The target is phosphoribosylpyrophosphate synthetase from Mucilaginibacter.

Target sequence: MTETFILPVDYLGTEHEFKARLERYGYTHRIAVLIDEHTFNFEPDEEGCYRAINTPEQPKAPNVVSINLLRAVAEKLAKLGA

Starting minibinder sequence: SREAEIRELIRMGERVIAKARRKIAAGEATRRVNELFVAALISYAILEMGIPYGSLAAYRRIFERFSAELDQ

Modelled complex:
Amino acid sequence: MTETFILPVDYLGTEHEFKARLERYGYTHRIAVLIDEHTFNFEPDEEGCYRAINTPEQPKAPNVVSINLLRAVAEKLAKLGA
Amino acid sequence: SREAEIRELIRMGERVIAKARRKIAAGEATRRVNELFVAALISYAILEMGIPYGSLAAYRRIFERFSAELDQ
């Protein structure tokens, strides 16, 4: 099942609202988050912590988004999944 | 059986998701409603995969809590 939603993320004193979707992949899922016209895929580990991953669609995604923002997004996803 | 309990929890998750979606469609898309929607989607996906991270009783309590919060 693929479902789209709005993900609220607080970052540097501002509340951001990112478009996102949840996608199933076998025995796991991915959450695709749209940030500044670039899609970042987040995958959980066995403890429910998320990290951004490279995908075939964007194997050379540039550093157009701060690593700290990606960490904030991952932390929000972990909190919501807990 | 464990499989039957998982199927029941999946149906509970579907009802919570549908309730959150209805509130969003009605213009009640508060930050909390969006967060409950996302949290329910994640829990539902984990149950659907058949590999829950915690006890099934914990998932039941979570969905019951989400449903109650959405009713407020």
């Amino acid at each position: 099942m693929t479902e789209t939603f709005i993900l609220p993320v607080d970052y540097l004193g501002t509340e951001h609202e990112f478009k996102a979707r949840l996608e199933r992949y076998g025995y796991t899922h991915r959450i695709a988050v749209l940030i500044d016209e670039h899609t970042f895929n987040f995958e959980p580990d066995e403890e429910g912590c998320y990290r951004a991953i490279n995908t075939p669609e964007q194997p050379k995604a540039p550093n157009v988004v701060s690593i700290n923002l990606l960490r904030a997004v991952a932390e929000k996803l972990a909190k919501l999944g807990a | 059986s464990r499989e039957a309990e998982i199927r029941e929890l999946i149906r509970m998750g579907e009802r919570v998701i549908a309730k959150a979606r209805r509130k969003i469609a009605a213009g009640e898309a508060t930050r909390r409603v969006n967060e409950l929607f996302v949290a329910a989607l994640i829990s539902y996906a984990i149950l659907e995969m058949g590999i829950p991270y915690g006890s099934l009783a914990a998932y039941r309590r979570i969905f019951e809590r989400f449903s109650a919060e959405l009713d407020q």

Every structure and every effect on binding described here comes from computation, not from experiment.

## Design 1: A39P

A39, in the binder's second helix, rests against target L80. With A39P engineered in, the target is predicted to find the binder a far looser partner. No reliable bound arrangement emerges, probably because proline lacks a backbone amide hydrogen and disrupts the helix. The parent, meaning the best design so far, remains the starting sequence.

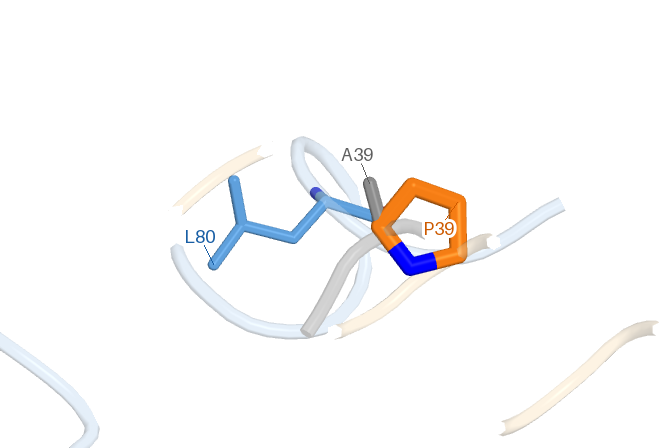
A39P beside target L80, with the old side chain gray, the new one orange and target residues blue. Each close-up shows one of several predicted models, with close polar atoms joined by dashes; some don't hold up in repeat predictions, and the text doesn't count them.

## Design 2: R31E

R31, in helix 2, lies against target P8 and E15 and forms salt bridges with D10 and E15, despite the target's positive K76 nearby. For the R31E variant, the computed result is a loss of binding relative to the parent. The bridges vanish and glutamate sits near target E15, likely turning attraction into repulsion. A new hydrogen bond from binder N34 to the backbone of target I6 does not compensate.

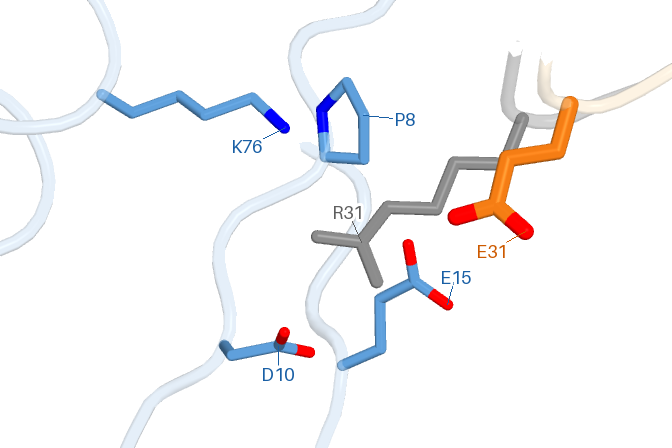
R31E with target P8, D10, E15 and K76.

## Design 3: R31H

Consider R31H, which replaces the same bridge to target D10 and E15 with a shorter, mostly neutral side chain. Relative to the parent, predicted affinity is lowered. Histidine only grazes target E17, and binder E35 loses packing against target K76 and L80, although binder N34 again gains its hydrogen bond. Both replacements suggest that this position needs arginine's reach and charge, and R31 stays.

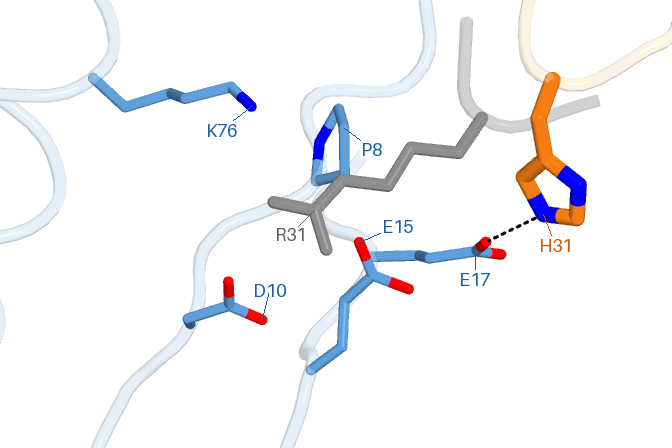
R31H with target P8, D10, E15, E17 and K76.

## Design 4: V38I

V38, in helix 2, touches the target's hydrophobic F5 and L80. After V38I, the modelled affinity is higher. Isoleucine keeps both contacts and also reaches target L7, so its extra carbon probably fills spare room in a nonpolar patch. This design becomes the parent.

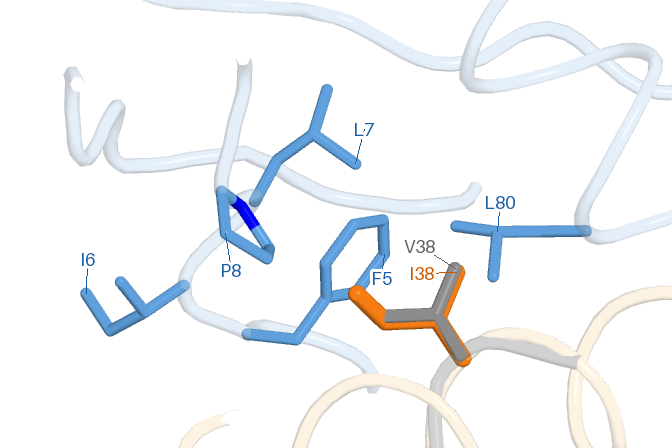
V38I with target F5, I6, L7, P8 and L80.

## Design 5: I51L

I51, in a binder loop, makes only light contact with target Y27. Once I51L is in the sequence, affinity is expected to be essentially unchanged. Leucine finds no lasting partner on the target, which suggests that the original contact contributes little. The parent keeps I51.

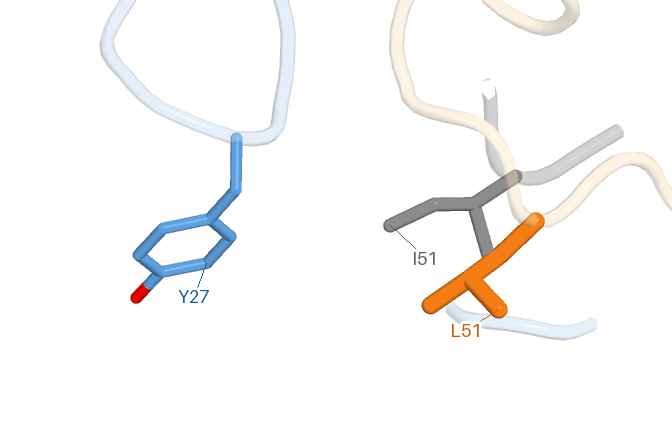
I51L near target Y27.

## Design 6: I38L

The parent's I38 nestles against target F5, L7 and L80. The binder bearing I38L falls far short of the parent in predicted binding, and it cannot be placed on the target with confidence. Leucine is the same size as isoleucine, so shape is the likely cause: valine and isoleucine both branch at the beta carbon, whereas leucine branches farther out. I38 is retained.

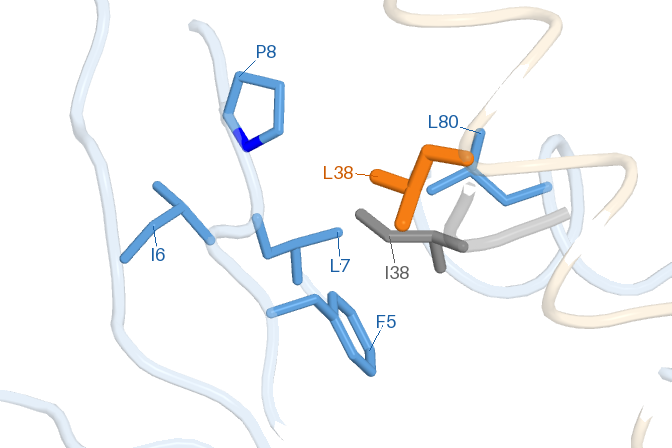
I38L with target F5, I6, L7, P8 and L80.

## Design 7: A39V

In the current parent, A39 just brushes target L80. Building in A39V gives the target a looser predicted partner. Valine does press on L80, but binder R31, E35 and I42 lose packing against target E15, K76 and L80, respectively. The added bulk may hold the helix slightly away. Taken with the proline result, this argues for a small, helix-friendly residue, and alanine stays.

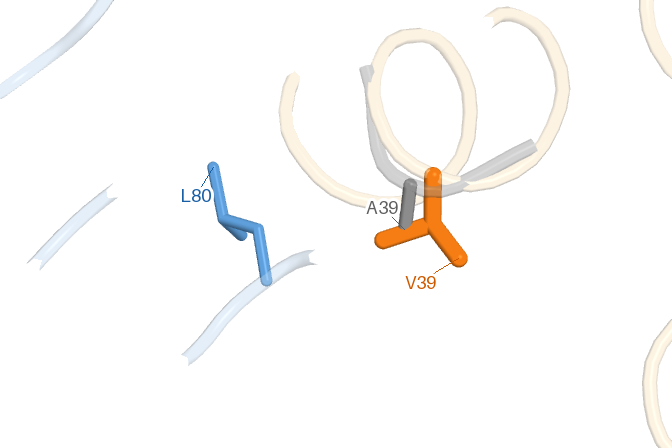
A39V beside target L80.

## Design 8: I42T

I42, in helix 2, sits against target I31, L80 and G81. When binding is computed for the I42T variant, the result is a loss relative to the parent. Threonine makes only glancing contacts with target L22, H29, I31 and Y50, and is probably too short to fill this largely nonpolar site. The mutation is dropped.

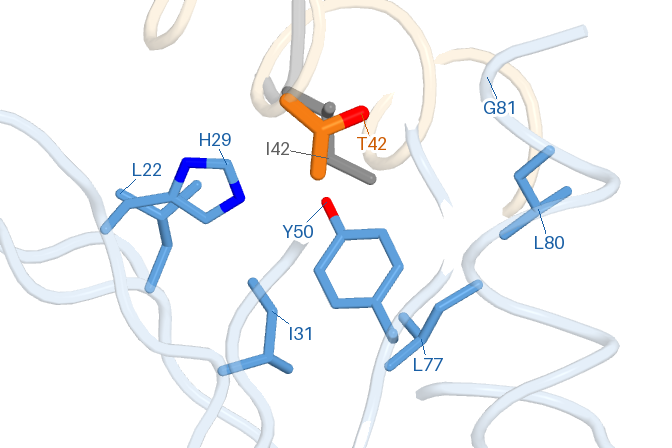
I42T among target L22, H29, I31, Y50, L77, L80 and G81.

## Design 9: I62M

Consider I62M, in helix 3, where isoleucine skims target A82. Predicted affinity is neither clearly raised nor lowered. Methionine touches A82 just as lightly. Elsewhere, binder F37 and Y53 gain packing against target E3 and G48, while binder I42 loses it against target L80. These shifts may offset each other, and the parent stands.

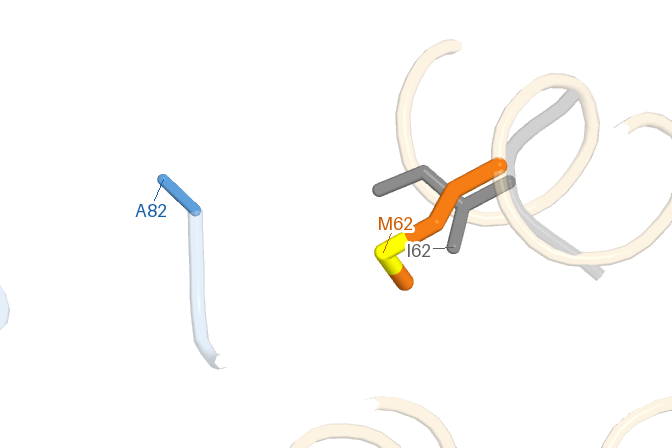
I62M near target A82.

## Design 10: M12R

M12, in helix 1, has no consistent contact with the target. After M12R, the computed affinity is about the same. Arginine finds no partner either, so the added charge is presumably too far from the interface to matter. The parent keeps M12.

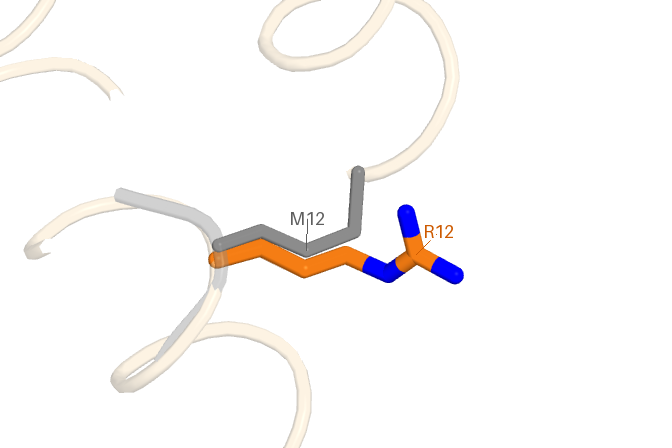
M12R, with no target residue close enough to be drawn.

## Design 11: G54K

G54 lies in a binder loop and does not stably engage the target. Once G54K is in place, affinity is predicted to be higher. Lysine hydrogen-bonds to the backbone of target G81 and lies against A82. Binder M49 also gains contact with target H29, and binder Y53 with target E46 and E47. The long side chain may tether the loop to the end of the target chain and help its neighbours settle. G54K joins V38I in the parent.

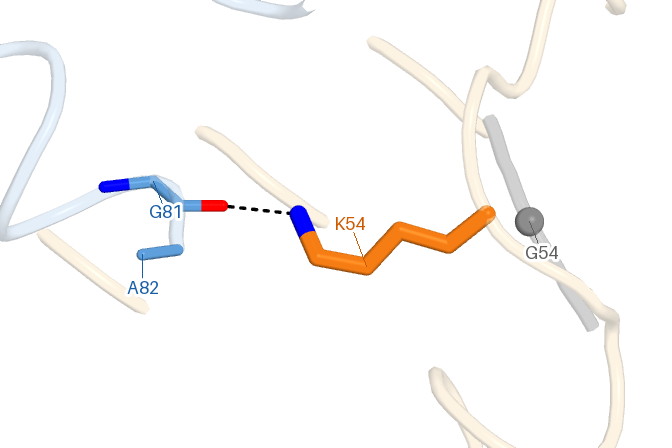
G54K with target G81 and A82.

## Design 12: I42V

The parent's I42 still contacts target I31, L80 and G81. The binder bearing I42V underperforms the parent by a wide margin in modelled binding. Valine, one carbon smaller, scarcely reaches target L22, I31, Y50 and G81. Since polar threonine and nonpolar valine both lose ground, missing volume is a likelier cause than polarity. I42 stays.

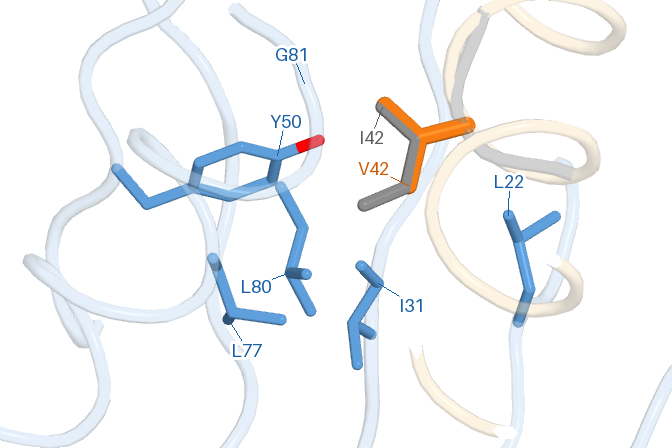
I42V among target L22, I31, Y50, L77, L80 and G81.

## Design 13: K54F

Binder K54 holds the backbone of target G81 and leans on A82. If K54F is introduced, the target is expected to find the binder a much looser partner. Phenylalanine cannot make a side-chain hydrogen bond and only brushes those residues. Binder R31 and E35 also lose packing against target P8, and R31 against target E15, hinting that the rigid ring disturbs the wider fit. The mutation is not kept.

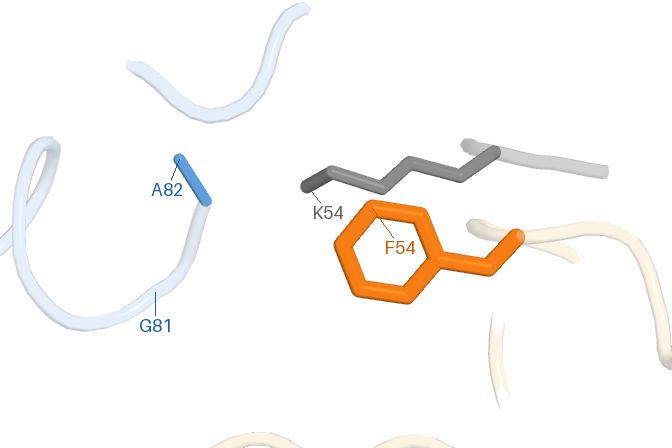
K54F with target G81 and A82.

## Design 14: S43D

S43, in helix 2, is in marginal contact with target G81. Modelling the S43D variant gives rough parity with the parent in binding. Aspartate is equally marginal against G81, suggesting an edge position where a negative charge matters little. Serine remains.

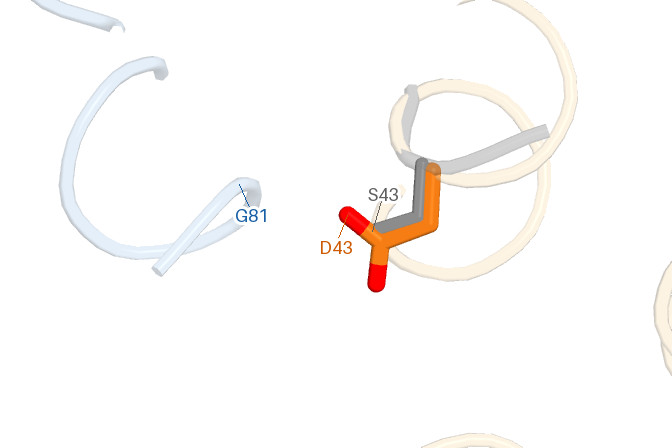
S43D near target G81.

## Design 15: K54N

Consider K54N, which puts a shorter, neutral side chain where lysine meets target G81 and A82. Against the parent, predicted affinity is lowered. Asparagine makes no persistent target contact, and binder Y53 loses its packing against target E46. Asparagine can donate hydrogen bonds, so lysine's advantage over it, as over glycine and phenylalanine, probably lies in flexible reach and perhaps charge. K54 is retained.

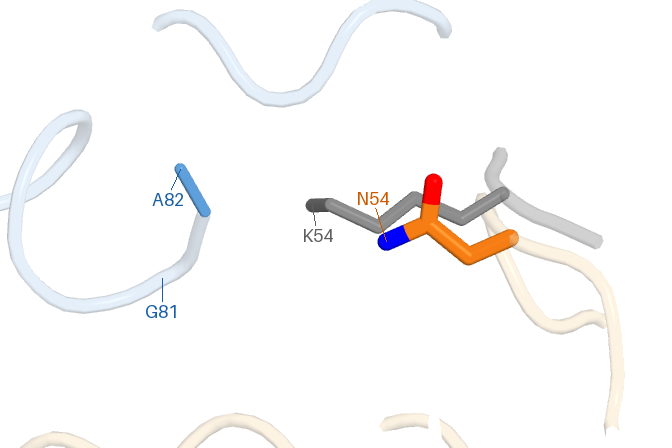
K54N with target G81 and A82.

## Design 16: S43M

The parent's S43 only just meets target G81. After S43M, the modelled affinity is much the same. Methionine packs more fully against G81, but binder I42 loses contact with target L80, and binder I46 and M49 with target H29. The local gain seems to come at its neighbours' expense, and the parent is unchanged.

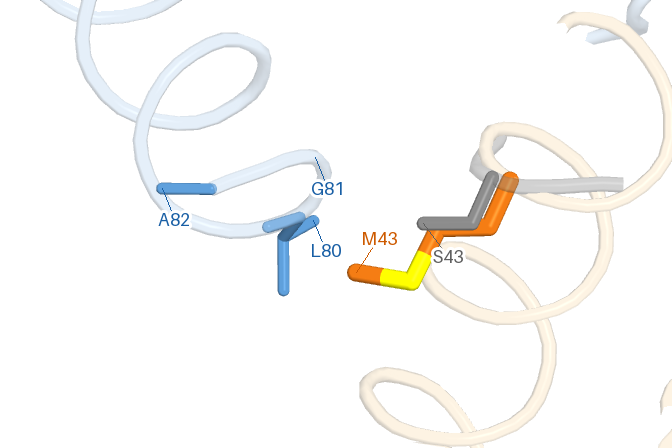
S43M with target L80, G81 and A82.

## Design 17: F37R

F37, in helix 2, lies against F5 on a target strand. Once F37R is in the sequence, affinity is expected to be higher. Arginine forms a salt bridge with target E3 and a hydrogen bond to the backbone of target T4. These polar links apparently outweigh the loss of both the aromatic contact and the hydrogen bond from binder K54 to target G81. This design becomes the parent.

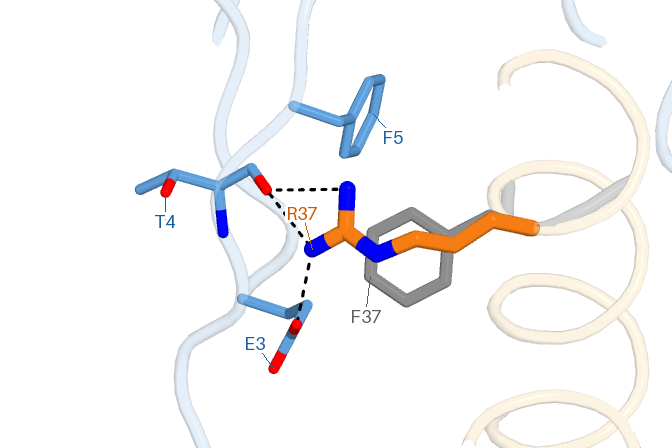
F37R with target E3, T4 and F5.

## Design 18: L41R

L41, a helical turn from binder R37, rests on target E3. The binder bearing L41R is predicted to perform far below the parent. Arginine packs against E3, forms a salt bridge with it and hydrogen-bonds to the backbone of target T4, but the binder shifts position. Although binder I38, I42 and A45 gain contacts, binder R21 loses its bridge to E3, and binder R31 its packing against target P8 and E15. Another arginine probably crowds a site already served by R21 and R37. L41 stays.

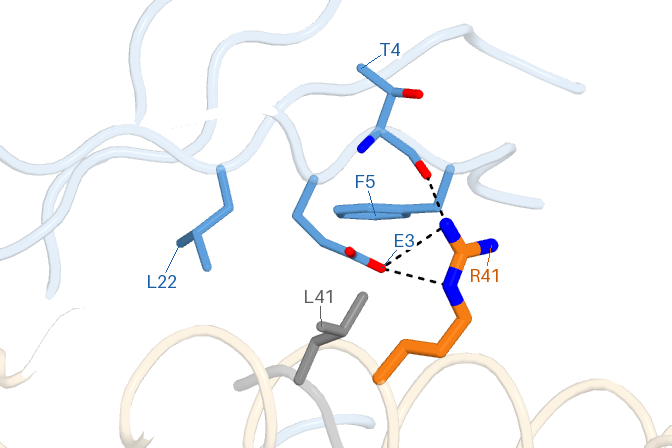
L41R with target E3, T4, F5 and L22.

## What this target wants from a binder

The best design in the series carries F37R, V38I and G54K. It is predicted to bind far better than the starting sequence, and its interface is modelled with confidence.

Final sequence: SREAEIRELIRMGERVIAKARRKIAAGEATRRVNELRIAALISYAILEMGIPYKSLAAYRRIFERFSAELDQ

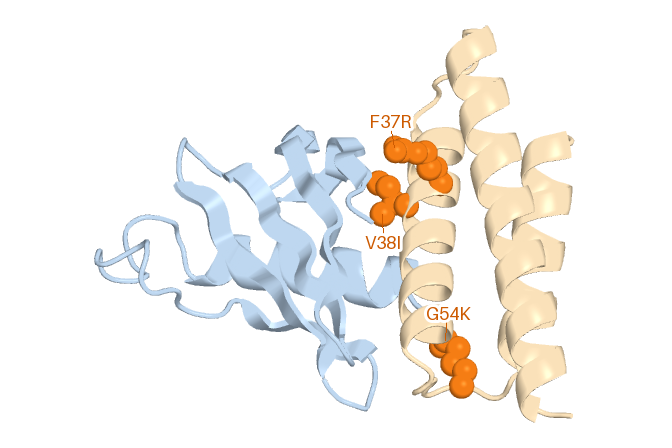
The whole final complex, with the target pale blue, the binder pale orange and the side chains that differ from the start as orange spheres.

The predictions favor an interface carried by the binder's second helix, with a closely fitted hydrophobic centre. Isoleucine is preferred at binder position 38, against target F5, L7 and L80, and at position 42, against target I31, L80 and G81. Between them, position 39 does best as a small alanine.

Around this centre, the predictions favor long, charged side chains. Binder R31 pairs with target D10 and E15, and binder R37 with target E3 and the T4 backbone, while K54 reaches from the binder's loop to target A82. Binder R21, E35 and E48 also form salt bridges, to target E3, K76 and R24 respectively, although no mutation tests them.

The changes to avoid in the binder, on these predictions, are proline or valine at 39, leucine at 38, a shorter side chain at 42, loss of the long basic residue at 31 or 54, and arginine in place of L41. The mutations tried at 12, 43, 51 and 62 make little difference. A new contact is not enough by itself, and has to be weighed against what it displaces elsewhere in the interface.